User: The target is a YdhG-like domain-containing protein from Micrococcales.

Target sequence: MVEAKTKPSDVSPDLLIDQAEPSGRREDARVLKEIMDRVTGEEAVVWGPTMIGYGSYRYTYESGHSGEAMILGFAPRKASMSIYGLQTWAPEELLEQLGKTKLGRDCIWVGRFSSLNLEVLEELVRLAWSRRKELQAMFPGDA

Starting binder: RRRPLSPELVREVAERLGGWDSMNVPMLAFMAMSALDNEEEAEEIIEELSEDIREIFLEIYAALQ

Here is the predicted structure of the unmutated complex.
Amino acid sequence: MVEAKTKPSDVSPDLLIDQAEPSGRREDARVLKEIMDRVTGEEAVVWGPTMIGYGSYRYTYESGHSGEAMILGFAPRKASMSIYGLQTWAPEELLEQLGKTKLGRDCIWVGRFSSLNLEVLEELVRLAWSRRKELQAMFPGDA
Amino acid sequence: RRRPLSPELVREVAERLGGWDSMNVPMLAFMAMSALDNEEEAEEIIEELSEDIREIFLEIYAALQ
């Protein structure tokens, strides 16, 4: 028996974006998806219940168990747009030029994309995607 | 204190949870790290997870604080 979370084929990234609120979140999500679709050349996949991700890398633990995580992606959330996977490879200068953001260790939170330099955002996506093999190599068991 | 996302953190999470294979442990660890950095993110993630995954996530989240 498959739980709802374990049925990603029933959740469309486009439908997830269409359900985001408010309309500005939906507009910004469409912009970000277009950028990530174009830069990665991959189809977006829903991860967790609401994260839209591109690519994957896998971990294998010493026990022999394994799992996967997305290379990069985003989630249109109530409070902000959560953007994942960009900071590991981001030059500090580009992050400083990105615009109005809140930065965690990995996640970038953005209120509205009108406060961003979208060319910088696209470059950050491009850099992170270009380093996906290096990301995979950072984790044990990824031969 | 906050801990950076790393292979060691992912392994620690997996070991604490007894190596449950049916779960995507790296994604749960990634989500927990994001939640530690932003309480609003934490609240939304917790609300959105299914009941069985939420229980596991909360254990990870508490253990990493």
């Amino acid at each position: 028996m498959v739980e709802a979370k374990t049925k990603p084929s029933d959740v469309s990234p486009d439908l997830l974006i269409d359900q985001a609120e408010p309309s500005g979140r939906r507009e910004d999500a469409r912009v970000l998806k277009e950028i990530m679709d174009r830069v990665t050349g991959e189809e977006a996949v829903v991860w967790g219940p609401t994260m839209i991700g591109y690519g994957s890398y896998r971990y294998t633990y010493e026990s022999g168990h394994s799992g996967e995580a997305m290379i990069l992606g985003f989630a249109p959330r109530k409070a902000s747009m959560s953007i994942y996977g960009l900071q590991t490879w981001a030059p500090e200068e580009l992050l400083e030029q990105l615009g109005k953001t809140k930065l965690g260790r990995d996640c970038i939170w953005v209120g509205r994309f009108s406060s961003l330099n979208l060319e910088v955002l696209e470059e950050l996506v491009r850099l992170a995607w270009s380093r996906r093999k290096e990301l995979q190599a950072m984790f044990p068991g990824d031969a | 204190r906050r801990r950076p996302l790393s292979p060691e953190l992912v392994r620690e999470v997996a070991e604490r949870l007894g190596g449950w294979d049916s779960m995507n442990v790296p994604m749960l660890a990634f989500m927990a790290m994001s939640a530690l950095d932003n309480e609003e993110e934490a609240e939304e993630i917790i609300e959105e997870l299914s009941e069985d995954i939420r229980e596991i996530f909360l254990e990870i989240y508490a253990a990493l604080q």

Advisor: All structures and changes in binding described here are predictions, with none measured.

User: What do G19E and E47R do together?

Advisor: G19E with E47R is predicted to impair binding, so the starting binder remains the current lead. Its Gly19 has no steady partner, while its Glu47 forms a salt bridge with target Lys78. Arginine would put a positive charge beside that lysine, a plausible cost. However, the new design cannot be placed confidently on the target, and neither swap is isolated.

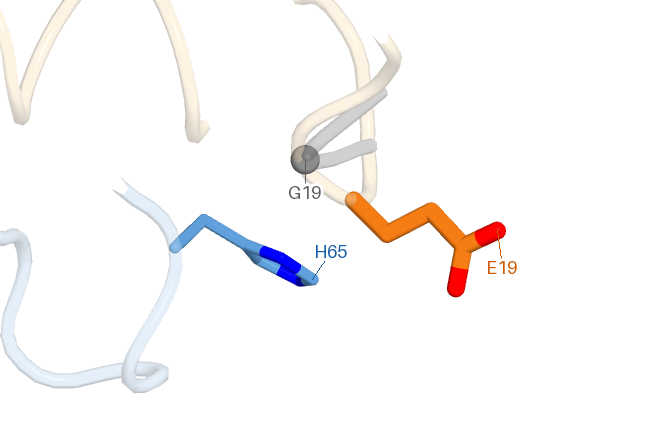
G19E near target His65, with the variant laid onto the earlier pose, the old side chain gray, the new one orange and target residues blue. These views use one predicted model apiece and draw its polar contacts as dashes; the text follows the consensus of the predictions, so the two can differ.

User: What about N24K?

Advisor: Computed binding goes down with N24K, and the swap is dropped. Binder Asn24, in helix 2, rests against target Glu68 and hydrogen-bonds to its backbone. A long, charged lysine may suit this spot less than a compact amide, but the pose is too uncertain to show what it does.

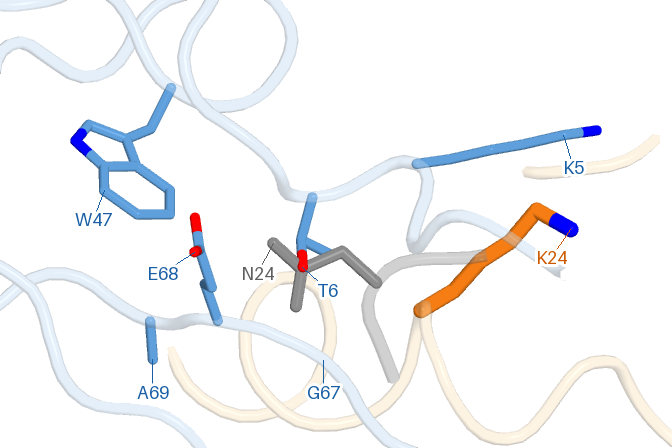
N24K with target Lys5, Thr6, Trp47 and Glu68.

User: How does P26I fare?

Advisor: P26I leaves computed binding about the same, so the current lead stands. Binder Pro26 lies against target Tyr59, Tyr61 and Gly67. Isoleucine keeps Tyr59, adds a hydrogen bond to it from the binder backbone, and trades the others for target Tyr57, Ala69 and Phe139. One largely hydrophobic set of contacts seems to substitute for another.

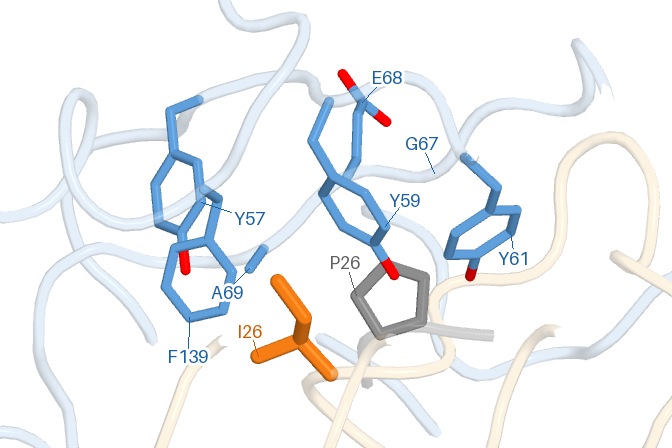
P26I among target Tyr57, Tyr59, Tyr61 and Phe139.

User: And S22E?

Advisor: The modelled interaction gets stronger with S22E, and this design becomes the current lead. Binder Ser22, in helix 2, has no lasting contact, and glutamate only grazes target Val2 and Ala4. Such light contacts do not explain the gain.

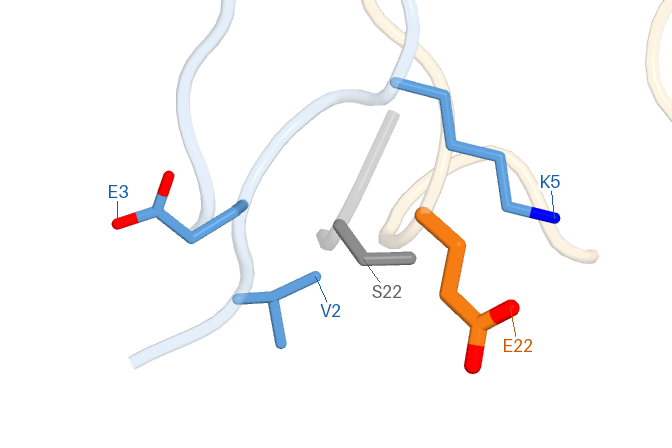
S22E near target Val2, Glu3 and Lys5.

User: What happens with M23E and I53D?

Advisor: M23E with I53D is favored by the calculation, and both join Glu22 in the current lead. Binder Met23 only brushes target Tyr61, whereas Glu23 meets target Ser66 and forms a salt bridge with Lys7. In helix 4, binder Ile53 leans on target Lys5, while Asp53 just reaches target Thr6.

The pose also shifts, moving binder Val10 and Ala14 from target Tyr59 and Tyr61 to Met138 and Phe139, and binder Asn24 loses its hydrogen bond. The new charge pair may help, but the two swaps cannot be credited separately.

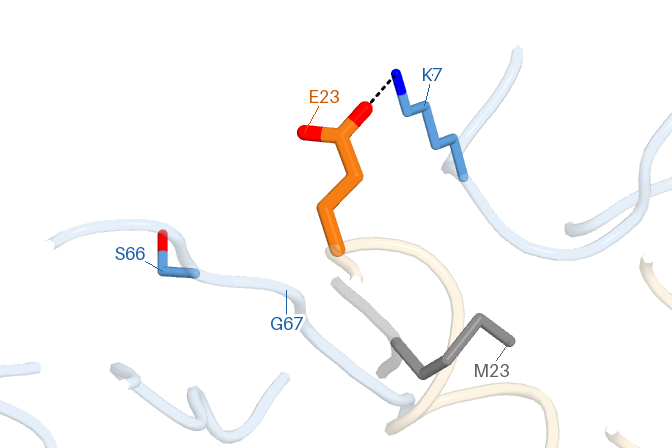
M23E beside target Lys7, Ser66 and Gly67, with the old binder laid onto the new pose.

User: What does S34P do?

Advisor: S34P underperforms in silico and is not kept. Binder Ser34, in helix 2, touches target Tyr84 and hydrogen-bonds to Asp106. Proline loses that bond while adding contact with target Cys107 and Trp109, and the binder repositions. Proline lacks the backbone NH that a helix uses for hydrogen bonding, so distortion may outweigh the extra packing.

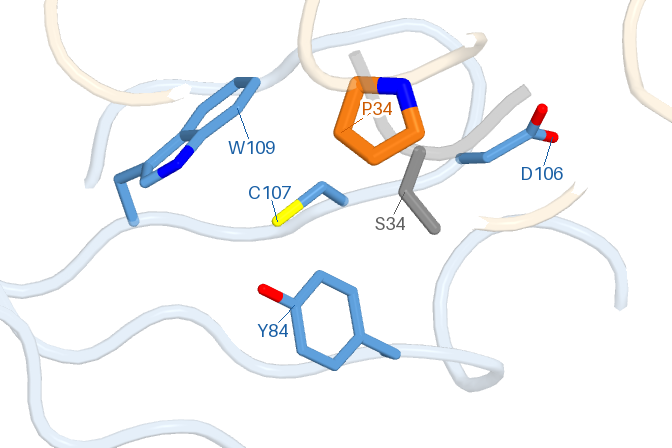
S34P with target Tyr84, Asp106, Cys107 and Trp109.

User: How about R3Y with S6T?

Advisor: Computed binding goes up with R3Y and S6T, and the current lead takes on both. They sit in the binder's opening loop, where Arg3 has no stable partner. Tyr3 hydrogen-bonds to target Tyr57 and nestles among Tyr57, Thr88, Leu135, Met138 and Phe139. Binder position 6 merely exchanges a glancing contact with target Thr88 for one with Phe139.

As the pose adjusts, binder Arg1 reaches target Gln87, and the backbone of binder Pro7 bonds to target Tyr59. An aromatic ring with a polar tip suits this mostly hydrophobic patch, making Tyr3 the likelier contributor, though no design separates the pair.

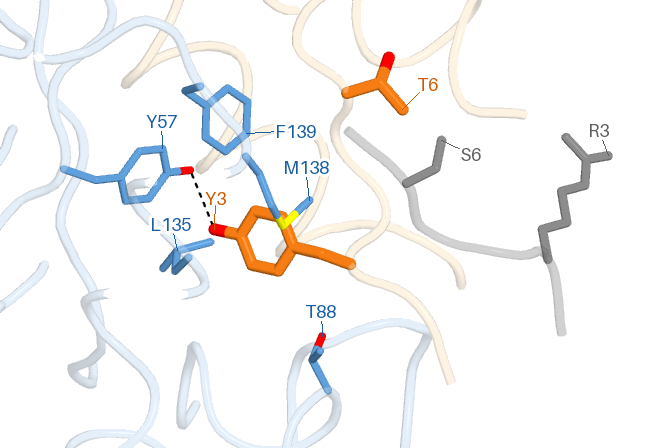
R3Y and S6T with target Tyr57, Thr88, Leu135, Met138 and Phe139, the old binder laid onto the new pose.

User: What does S34P do in this background?

Advisor: Here S34P makes the modelled interaction much weaker, so serine stays. Proline again adds target Cys107 and Trp109 to the Tyr84 contact, but the binder's opening loop loses its contacts with target Gln87, Met138 and Arg105. Binder Ser34 has no hydrogen bond to the target to lose this time, which points toward backbone strain as the shared cause.

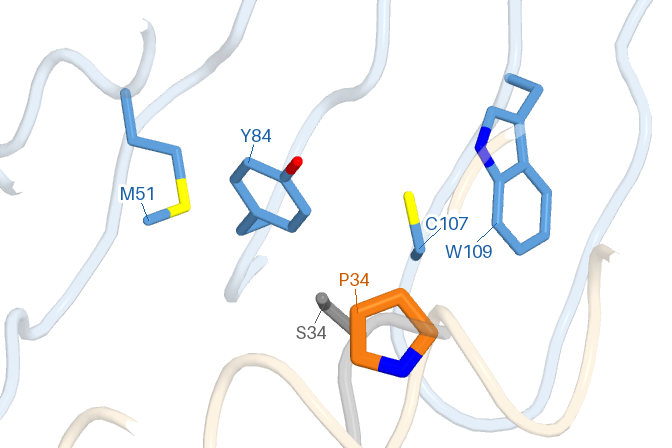
S34P among target Met51, Tyr84, Cys107 and Trp109.

User: And L5F together with N24K?

Advisor: L5F with N24K is strongly disfavored by the calculation, and neither is kept. Binder Leu5 skims target Tyr57, Met138 and Phe139, and Phe5 makes similarly faint contact with target Tyr57 and Asp106. Binder Asn24 now rests on target Ala4, while lysine finds no regular partner. The pose changes and binder Tyr3 separates from target Tyr57, a possible cause that either swap could trigger.

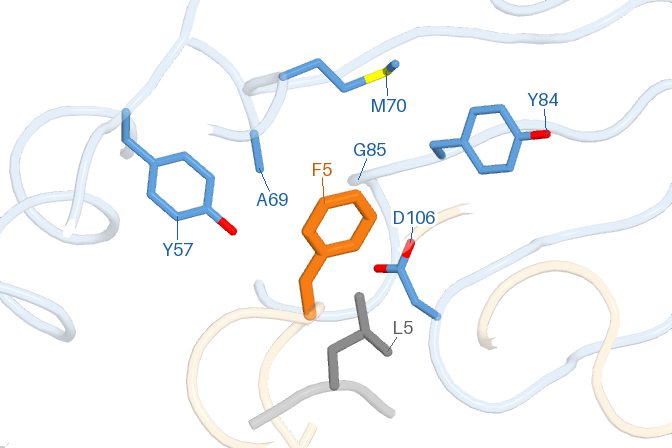
L5F near target Tyr57, Tyr84 and Asp106, with the old binder laid onto the new pose.

User: What about L5F alone?

Advisor: L5F alone sends computed binding far down, so leucine stays. The ring settles against target Phe139, which leucine only brushes, but binder Pro4 leaves target Arg105 and binder Pro7 loses its backbone bond to target Tyr59. The bulkier side chain may gain its contact at the expense of its neighbors.

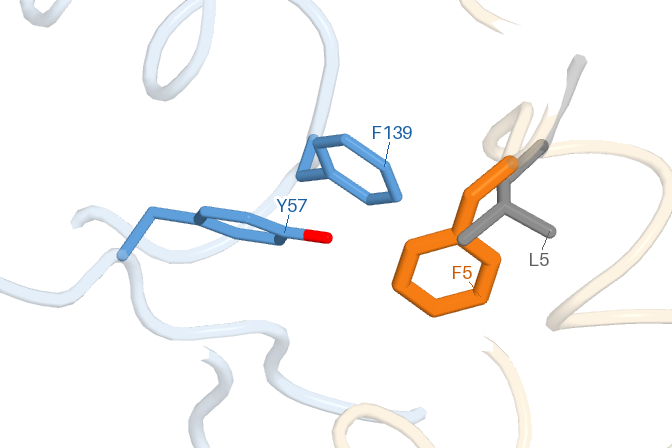
L5F beside target Tyr57 and Phe139.

User: How do P4E and M33L fare?

Advisor: P4E with M33L is predicted to impair binding greatly, leaving the current lead unchanged. Binder Pro4 sits against target Arg105, but glutamate holds no contact despite its complementary charge. In helix 2, binder Met33 touches target Asp106, whereas leucine touches Arg105. Binder Tyr3 also loses target Tyr57 and Leu135. Proline's rigidity may help position the loop, though this pair cannot establish that.

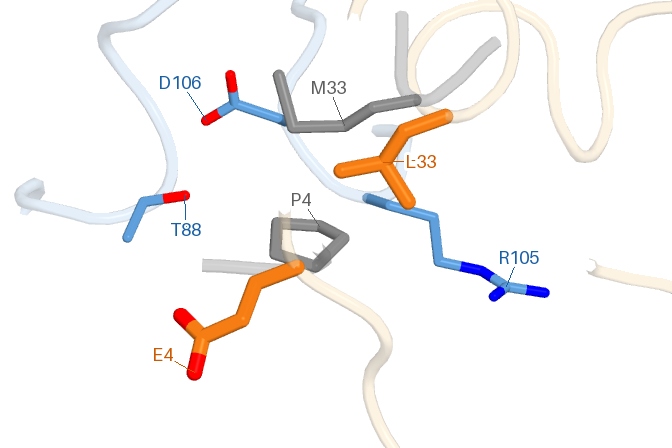
P4E and M33L with target Thr88, Arg105 and Asp106.

User: And M33L by itself?

Advisor: M33L underperforms by a wide margin in silico and is discarded. The contact with target Asp106 disappears, leucine finds no replacement, and binder Tyr3 comes away from target Tyr57 as the pose shifts. Methionine's longer, unbranched chain may be needed here. Since this swap suffices for a large predicted loss, the effect of P4E remains unknown.

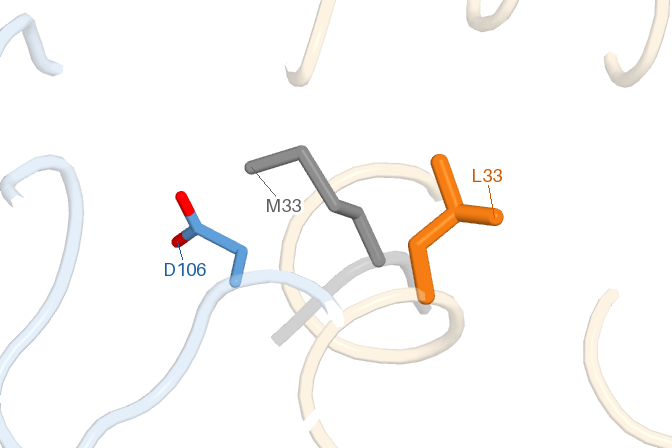
M33L next to target Asp106.

User: What does M27L do?

Advisor: The modelled interaction gets far weaker with M27L, so the current lead holds. Binder Met27, in helix 2, fits among target Thr6, Trp47, Ala69 and Met70, and its backbone hydrogen-bonds to that of target Glu68. Leucine retains Thr6 and Trp47 and picks up target Met51, but loses the rest. The binder shifts, and its Tyr3 parts from target Tyr57. A branched side chain seems to fit this pocket poorly.

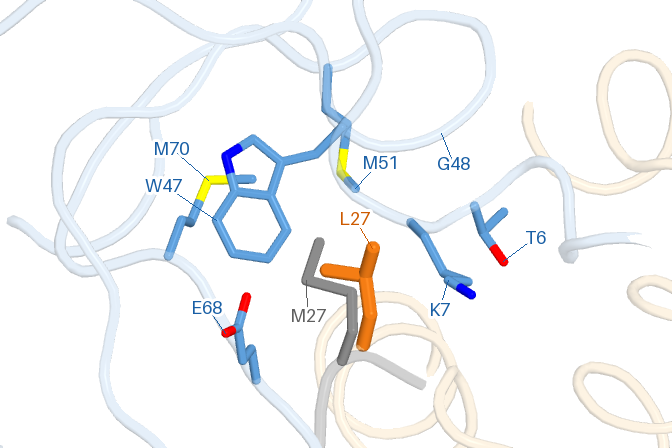
M27L among target Thr6, Trp47, Met51, Glu68 and Met70.

User: How about M27F?

Advisor: M27F is heavily disfavored by the calculation, and methionine stays. Phenylalanine preserves all of methionine's partners, including the backbone bond, and adds target Met51, so the local contacts do not explain the result. Elsewhere, binder Val10, Ala14 and Glu22 lose their packing against target Tyr61 as binder Asp21 moves in. The rigid ring may alter how the helices sit.

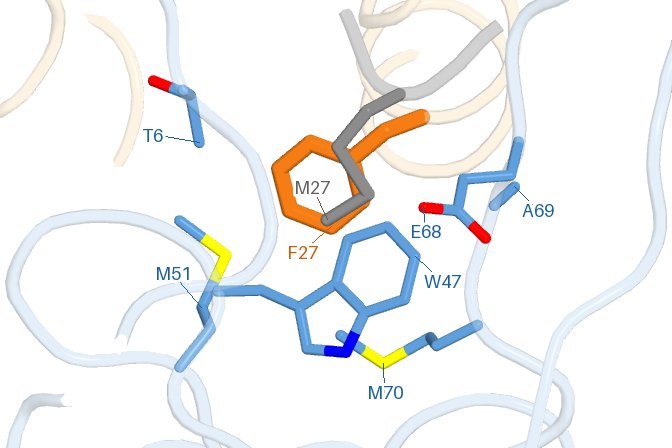
M27F with target Thr6, Trp47, Met51, Glu68, Ala69 and Met70.

User: What happens with L28A?

Advisor: Computed binding is essentially unchanged by L28A, and the current lead keeps leucine. Binder Leu28, in helix 2, lies against target Thr6, which alanine scarcely reaches, while binder Glu41 gains packing against target Arg77. The leucine contact appears dispensable, or its loss is offset.

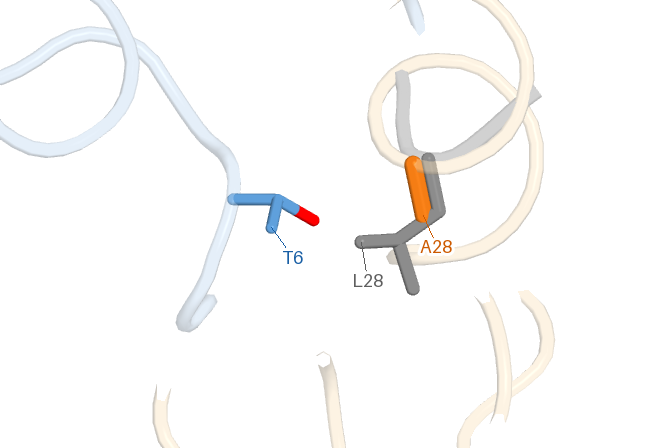
L28A beside target Thr6.

User: And M27L combined with F30M?

Advisor: M27L with F30M lowers computed binding sharply, and neither is adopted. Binder Leu27 again gains target Met51 but loses Met70 and the backbone bond to Glu68. One helical turn along, binder Phe30 spans target Ala69, Met70 and Tyr84, while methionine reaches only the latter two. Binder Tyr3 loses target Tyr57 and Thr88. F30M does not rescue M27L, but its own effect is unresolved.

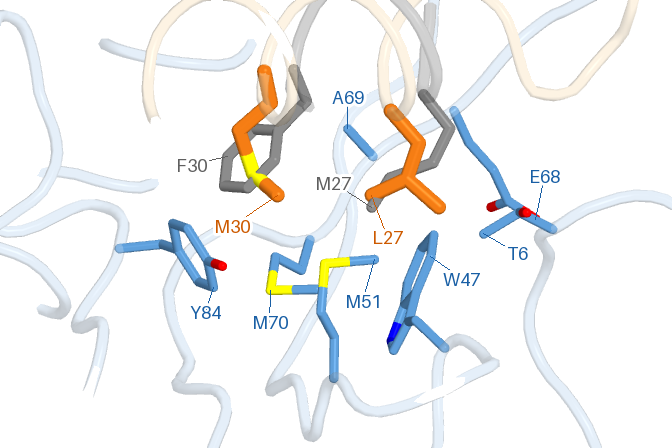
M27L and F30M with target Trp47, Met51, Ala69, Met70 and Tyr84.

User: Which design is best overall, and what does this target want from a binder?

Advisor: The design carrying R3Y, S6T, S22E, M23E and I53D comes out on top. It far outperforms the start in silico, and its interface is predicted with confidence.

Final binder: RRYPLTPELVREVAERLGGWDEENVPMLAFMAMSALDNEEEAEEIIEELSEDDREIFLEIYAALQ

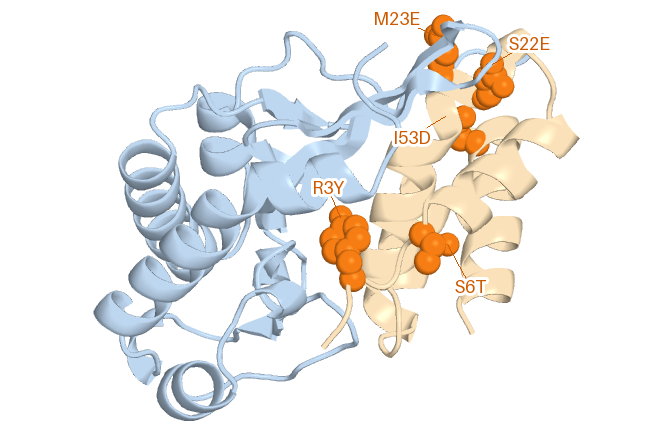
The whole final complex, with the target pale blue, the binder pale orange and side chains that differ from the start as orange spheres.

The predictions favor a hydrophobic center on binder helix 2. Flexible Met27 fits by target Trp47, Ala69 and Met70, and Met33 reaches target Asp106. Binder Phe30 and Met31 extend this surface to target Tyr84 and Met51, though neither is varied alone.

In the opening loop, the favored design places aromatic Tyr3 against target Tyr57, Leu135, Met138 and Phe139. Many of the large predicted losses coincide with this tyrosine slipping, even after distant swaps.

Around the center, the favored design offers acidic side chains. Binder Glu22, the only swap to raise computed binding alone, ends up hydrogen-bonded to target Ser63 and His65, and binder Glu23 pairs with target Lys7. On binder helix 3, Glu41 and Glu48 form salt bridges with target Arg77, and Glu47 with target Lys78.

The calculations argue against proline at binder position 34, phenylalanine at 5, lysine at 24, leucine at 33, and leucine or phenylalanine at 27. They tolerate isoleucine at 26 and alanine at 28 in the backgrounds tried. Overall, they favor side chains that preserve the fit of both the opening loop and helix 2, since extra local packing often comes with losses elsewhere.